Client: My target is the Transcription regulator PadR N-terminal domain-containing protein: MAMNDPDAYLKKFQKELSAGTVSLALLAVLAQADAPLYGYLIAKRLERLDGVLSGKQSALYPVLRNLEGAGLLQSHVEPSASGPPRRYYRITETGRDCLRAWTAAWRATRDSVDSVLEGTHS

The starting design is an 87-residue minibinder: SQAERDAQIRGALQFLYEFLDDLNDRVKRAIRKGDEKALRKYLKEIKEIMKEVEEIGEANGGKFDKLVREMEKFAREQMKKIEKLLQ

Backbone model:
Amino acid sequence: MAMNDPDAYLKKFQKELSAGTVSLALLAVLAQADAPLYGYLIAKRLERLDGVLSGKQSALYPVLRNLEGAGLLQSHVEPSASGPPRRYYRITETGRDCLRAWTAAWRATRDSVDSVLEGTHS
Amino acid sequence: SQAERDAQIRGALQFLYEFLDDLNDRVKRAIRKGDEKALRKYLKEIKEIMKEVEEIGEANGGKFDKLVREMEKFAREQMKKIEKLLQ
Repeated sequence: MAMNDPDAYLKKFQKELSAGTVSLALLAVLAQADAPLYGYLIAKRLERLDGVLSGKQSALYPVLRNLEGAGLLQSHVEPSASGPPRRYYRITETGRDCLRAWTAAWRATRDSVDSVLEGTHS
Repeated sequence: SQAERDAQIRGALQFLYEFLDDLNDRVKRAIRKGDEKALRKYLKEIKEIMKEVEEIGEANGGKFDKLVREMEKFAREQMKKIEKLLQ
């Protein structure tokens, strides 16, 4: 690391955390939605979650493409009156299965880390 | 491949263009309502998106300049409307 700034270490940690969790959060957002969502709405819902979107809005695009390529979500395109066509995303049944498995894995990891962290307080 | 890399970059720019288009609709509604707080928020968001667009354009040596200039024009027209109303 080139910096001695504590804020730089925190930002690096948050970026690593985001890289490990963004796909889980993205699937959860789509699973909770009543209708397919386009990228701006996905980004706004994720923005409310500290550390999930770390910096650039465009970083969501490759995550969405990878999840679609893996069959966990699907998309379709609708025209727009004033700008580019909009791509809407929805979770697939395979995606819902993965969301369940990934949620369980996340909760196991969370509980393990929290157990270690509890030892630092009491 | 280079063709795959170019498609990913173009896709990322088009992804951001969808954000600008959504913000354009929100700006129009906020202007009709006279909602200055929302307009200040949207102006900031448009500027942040355009910073990303310009960084992507510069990183690729002008290969995507036609799309970037189109997006810049789209964003500038909306920012002008906001600034005129706020000033």

How does it sit?

Consultant: Its first helix runs from the target's Y61, past Y40, to the loop around P84 and the strand carrying R86. Its second helix adds acidic side chains near target K44 and K56 to S58. All structures and binding changes here come from computational predictions, not measurements.

Client: Take G11S/F19D/D25E. Binder G11 grazes target Y61, F19 rests on target G39, Y40, A43 and Q57, and D25 pairs with target R86. Does the modelled complex tighten or loosen?

Consultant: It loosens greatly, and no reliable pose emerges. Putting a charge where the phenyl ring sits is probably costly, though the three mutations aren't separated.

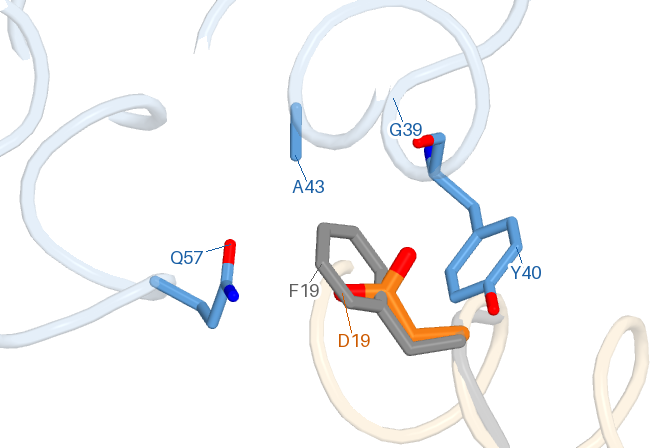
F19D, laid onto the starting pose, beside target G39, Y40, A43 and Q57, with old side chains gray, new ones orange and target residues blue. Dashes in these pictures mark polar contacts in a single prediction; only those that persist from model to model count as bonds in the text.

Client: Would G11W/F74N help or hurt? Binder G11 and F74 only brush target Y61 and S82, respectively.

Consultant: Hurt badly, the predictions say. W11 reaches Y61, but binder D21 loses its hydrogen bond to target S80, and E52 its packing on target Q57. The bulky ring may displace the helix.

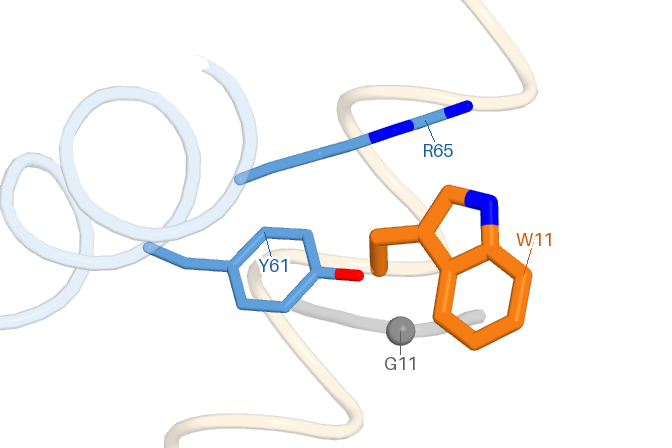
G11W near target Y61 and R65.

Client: How should G11I/D21Q rank? G11 skims target Y61, while D21 hydrogen-bonds to target S80, S82 and G83, touches P84 and pairs with R86.

Consultant: Far below the start in predicted binding. I11 meets Y61, Q21 keeps only P84, and binder Y17 and E18 lose their contacts. Either mutation could be responsible.

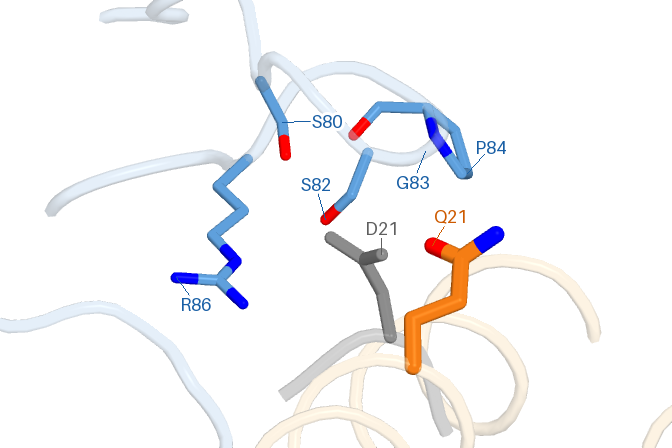
D21Q with target S80, S82, G83, P84 and R86.

Client: D21L/F74S changes that same aspartate and the phenylalanine skimming target S82. Tighter or looser?

Consultant: Neither; predicted binding is about unchanged. L21 keeps only target P84, and binder Y17 and E18 again let go, while binder R26 gains a hydrogen bond to target Y38. D21's polar network seems dispensable, which casts suspicion on G11I in the previous variant.

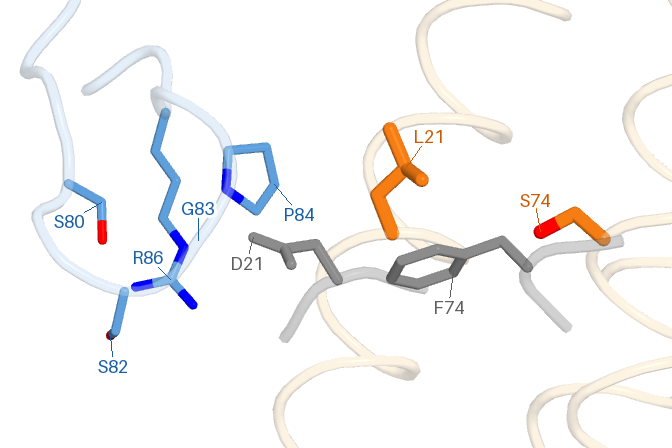
D21L/F74S by target S80, S82, G83, P84 and R86.

Client: Does Y17L/F19Q/E52D help? Y17 lies on target P84, F19 covers the patch at target G39, and E52 touches target K56 and Q57 and hydrogen-bonds to Q57 and S58.

Consultant: It is predicted to hurt greatly, leaving no trustworthy pose. A polar residue at 19 is again a suspect, as is the shorter reach at 52.

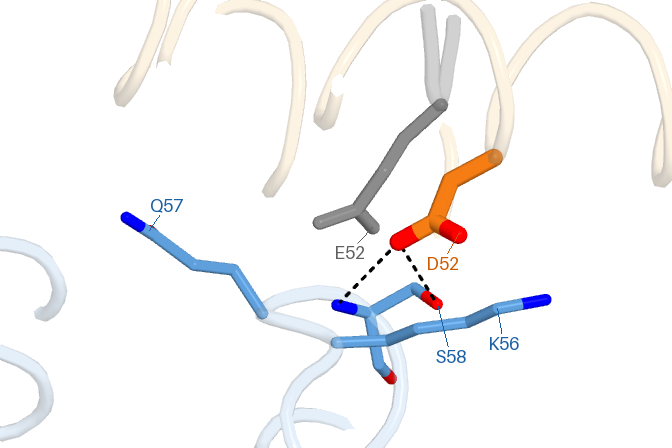
E52D with target K56, Q57 and S58.

Client: Where does F19Y/D22Y rank? F19 sits on that patch, and D22 touches target Y40, hydrogen-bonds to Y38 and pairs with R86.

Consultant: Below the start, as modelled. Y19 keeps its packing and adds a hydrogen bond to the target G39 backbone. Y22 lies against both target tyrosines without the hydrogen bond or salt bridge, and binder E18 and R26 lose contacts. Those losses may outweigh the gain.

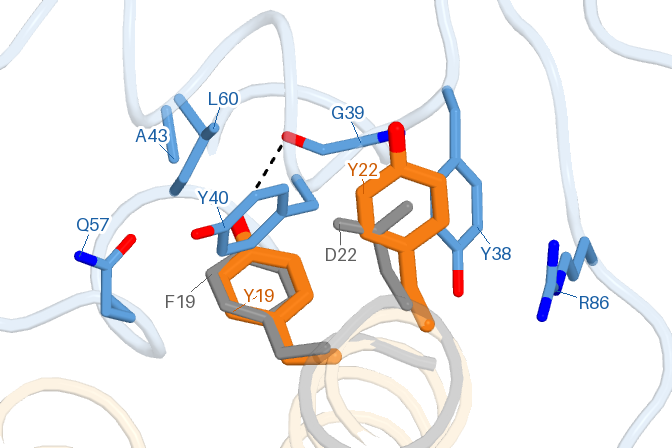
F19Y/D22Y among target Y38, G39, Y40, A43, Q57 and R86.

Client: Does Q8V/F15H/E18H tighten things? Q8 brushes target Y61 and R65, F15 nestles among target G39, L60, Y61 and L64, and E18 touches target R86 and bonds to the R87 backbone.

Consultant: The modelled complex is far looser, with no dependable pose. Histidine may be too polar for F15's greasy pocket, although its effect isn't isolated.

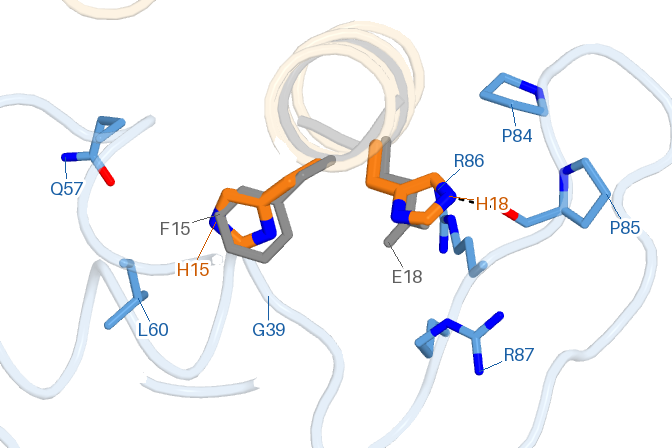
F15H/E18H near target G39, L60, R86 and R87.

Client: Would F19V/D22L/D25Q help or hurt? It replaces the ring over target G39 and two acids paired with target R86.

Consultant: Hurt, by a large predicted margin. V19 reaches only target Y40, L22 packs on Y38, Y40 and R86, and Q25 hardly meets R86. Valine probably underfills the patch, and both salt bridges are gone.

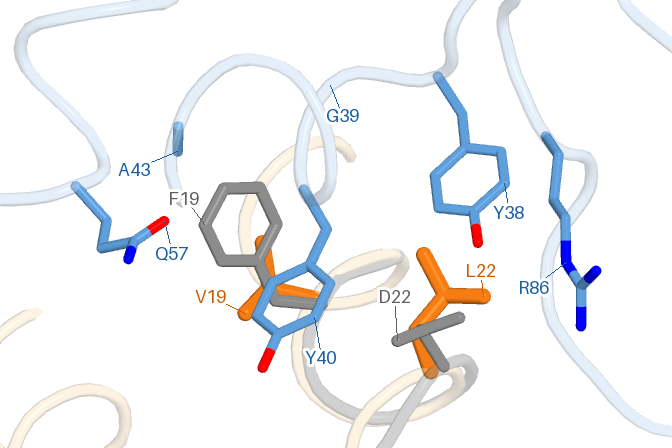
F19V/D22L with target Y38, G39, Y40, A43, Q57 and R86.

Client: How does Y17F/E18W/I56F rank? Y17 touches target P84, E18 meets target R86 and R87, and binder I56 grazes target S58.

Consultant: Far below the start in the predictions, which find no convincing pose. Two added large rings could crowd the interface, but there are no contacts to confirm it.

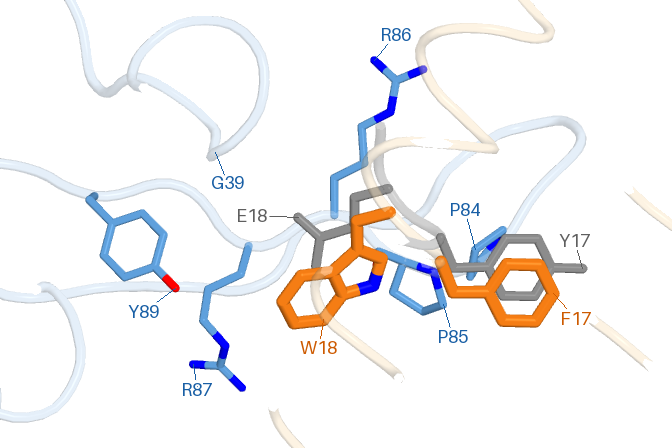
Y17F/E18W near target P84, P85, R86 and R87.

Client: What about D21S/E36K/M50A? D21 has its network with the target loop and R86, while binder E36 and M50 make no lasting contact. Tighter or looser?

Consultant: Tighter in the model, so this becomes the best design so far and all three mutations carry forward. S21 touches only target P84, and K36 and A50 stay off the target. The contacts don't explain the gain, and no single mutation can claim it.

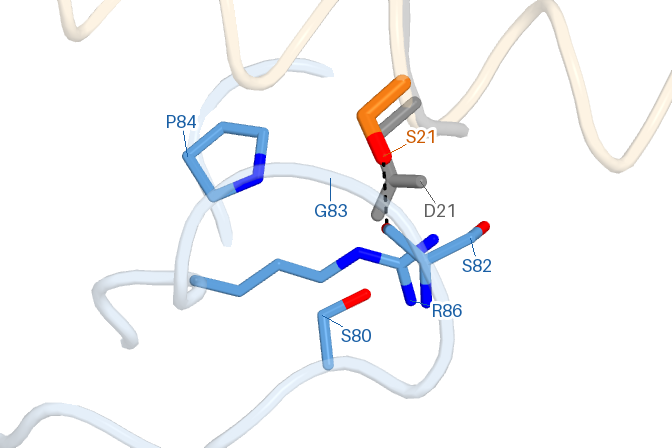
D21S beside target S80, S82, G83, P84 and R86.

Client: On that design, does L16I/E18D/E45R help? L16 lies on target Q57 and S58, E18 meets target R86 and R87, and E45 hydrogen-bonds to target Y40 and pairs with K44.

Consultant: It is expected to hurt greatly. I16 keeps only S58, and D18 only the R87 backbone bond. R45 switches to target E47, and binder R26 ends up near target K44. Leaving that lysine beside a like charge, without its acid partner, probably contributes.

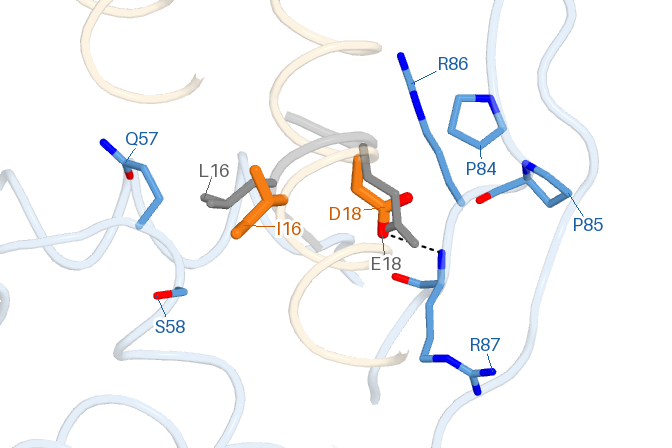
L16I/E18D with target Q57, S58, R86 and R87.

Client: How should E45Y/E52D rank? E45 holds target Y40 and K44, and E52 holds target K56 to S58.

Consultant: Far below the best design so far in computed binding. Y45 merely brushes target Y40 and E47. D52 still bonds to S58 but loses K56 and Q57, suggesting that length matters there as well as charge.

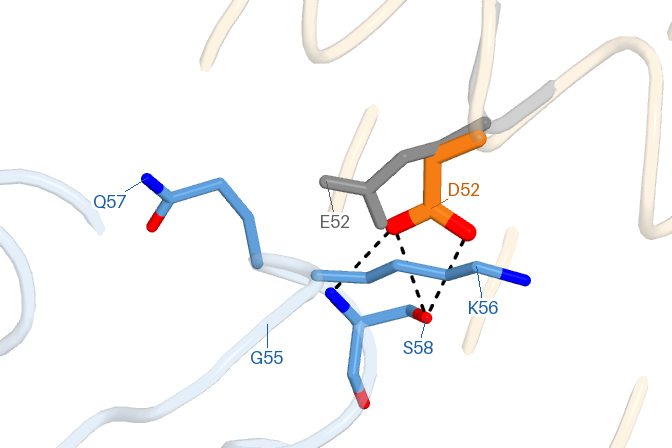
E52D against target G55, K56, Q57 and S58.

Client: Does A12F/S21V/E52Q tighten or loosen it? A12 skims target S58 and Y61, S21 touches target P84, and E52 grips target K56 to S58.

Consultant: It loosens the modelled complex greatly. F12 presses on S58 and Y61 and V21 keeps P84, but binder L16 loses both contacts and Q52 retains just one bond to S58. The ring may wedge the helix away, while the amide appears a poor stand-in for glutamate.

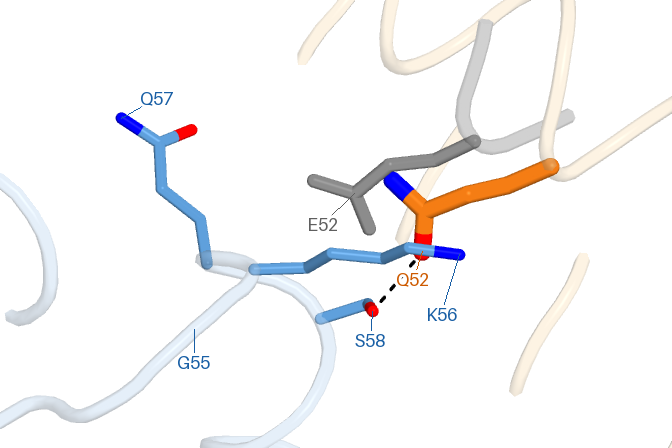
E52Q by target G55, K56, Q57 and S58.

Client: Would Q8M/D22E help or hurt? Q8 now rests on target Y61, and D22 engages target Y38, Y40 and R86.

Consultant: Help, according to the model, and both carry forward into a new best design so far. M8 spreads across target Y61, P62 and R65, binder A12 settles on Y61, and E22 keeps all the aspartate's contacts. Methionine's flexible, nonpolar chain plausibly suits this surface, though E22 may contribute too.

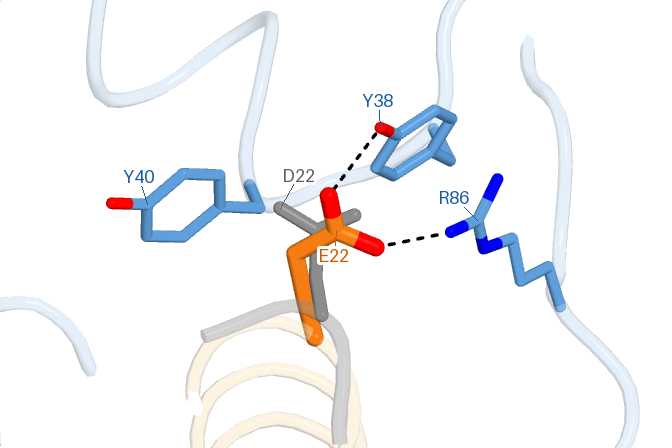
D22E with target Y38, Y40 and R86.

Client: Where does E18Y/F19L rank against that? E18 now only grazes target P85 to R87, and F19 still covers target G39, Y40, A43 and Q57.

Consultant: About level in predicted binding, so neither mutation is kept. Y18 packs along P85 to R87 and bonds to R87, L19 keeps all but A43, and binder E22 loses its hydrogen bond and salt bridge. Gains and losses may cancel.

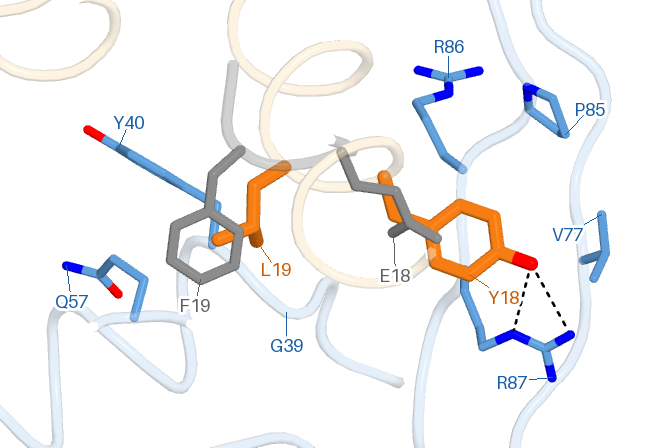
E18Y/F19L with target G39, Y40, Q57, P85, R86 and R87.

Client: Is E52L/E55V tighter or looser? E52 bonds to target Q57 and S58, and binder E55 pairs with target K56.

Consultant: Looser, as computed. L52 touches only K56, and V55 makes no lasting contact. Nonpolar side chains cannot satisfy backbone amides or a lysine's charge, which likely accounts for it.

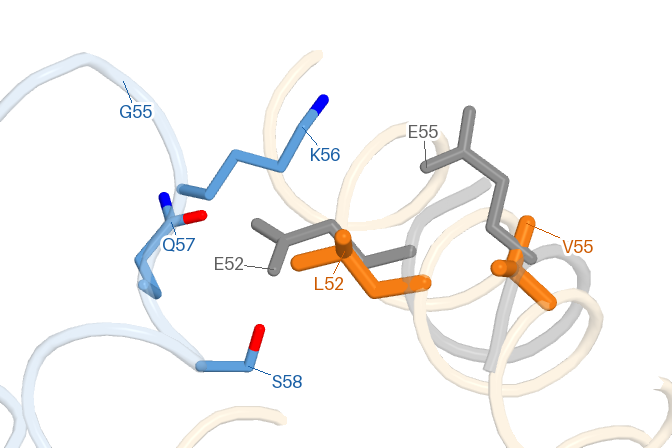
E52L/E55V near target G55, K56, Q57 and S58.

Client: Does E22W/R26Y/E45M help? All three binder residues touch target Y40; E22 also holds target Y38 and R86, and E45 target K44.

Consultant: The prediction is that it hurts. W22 spreads over target Y38, Y40, R86 and Y88, and Y26 bonds to Y38, but M45 scarcely reaches Y40 or K44. The extra packing apparently fails to repay two lost salt bridges.

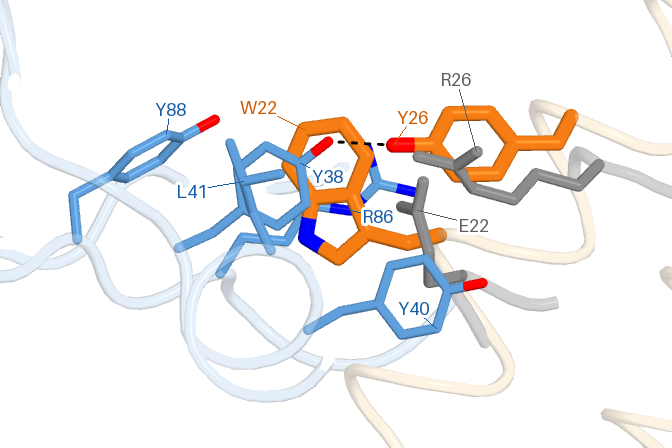
E22W/R26Y among target Y38, Y40, L41, R86 and Y88.

Client: How should G11P/R26H rank? G11 skims target Y61, and R26 lies on target Y40.

Consultant: Far below the best design so far, by prediction. P11 touches Y61 and H26 keeps Y40, so the contacts offer no explanation. Proline may distort the first helix.

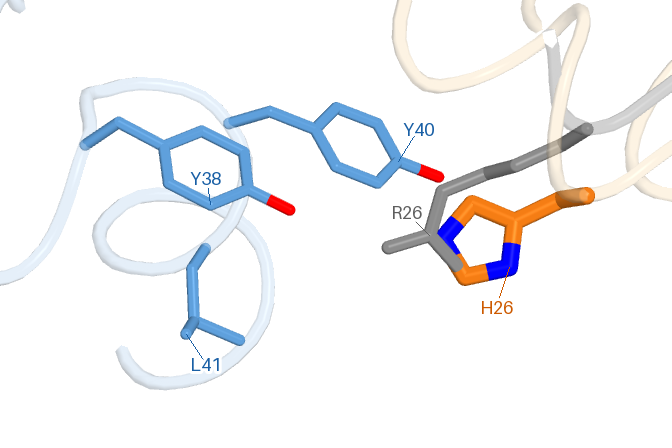
R26H beside target Y38, Y40 and L41.

Client: Which design is best overall?

Consultant: The one carrying Q8M/D21S/D22E/E36K/M50A, which has a confidently modelled interface and is predicted to bind far better than the start: SQAERDAMIRGALQFLYEFLSELNDRVKRAIRKGDKKALRKYLKEIKEIAKEVEEIGEANGGKFDKLVREMEKFAREQMKKIEKLLQ

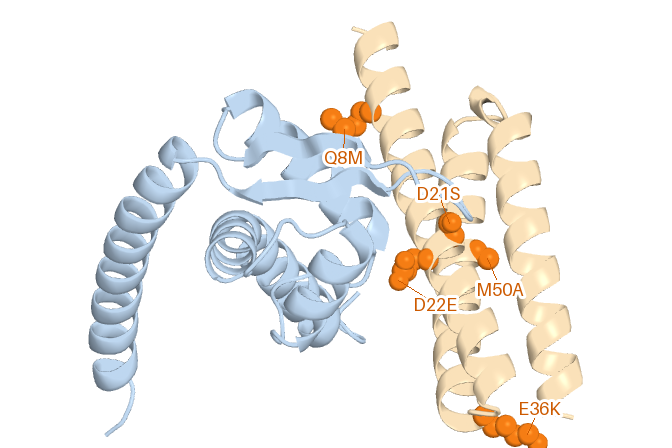
The whole final complex, with the target pale blue, the binder pale orange and side chains that differ from the start as orange spheres.

Client: So what does this target want from a binder?

Consultant: The predictions favor a nonpolar face on the binder's first helix: M8 over target Y61, P62 and R65, F15 against target L60 and L64, L16 on target Q57 and S58, and F19 across target G39, Y40 and A43. Leucine at 19 holds level alongside E18Y, but variants with valine or a polar residue there fare poorly.

Around that face, they favor acids: binder E22 for target Y38 and R86, E45 for target Y40 and K44, E52 for target Q57 and S58, and E55 for target K56. Binder L23 and R26 cover target Y40, and serine suffices at 21.

They disfavor replacing binder G11, adding bulk at 12, shortening or neutralizing E52, and trading the acids at 22 and 45 for packing. Since the mutations come in groups, these preferences remain inferences, firmest where several variants agree.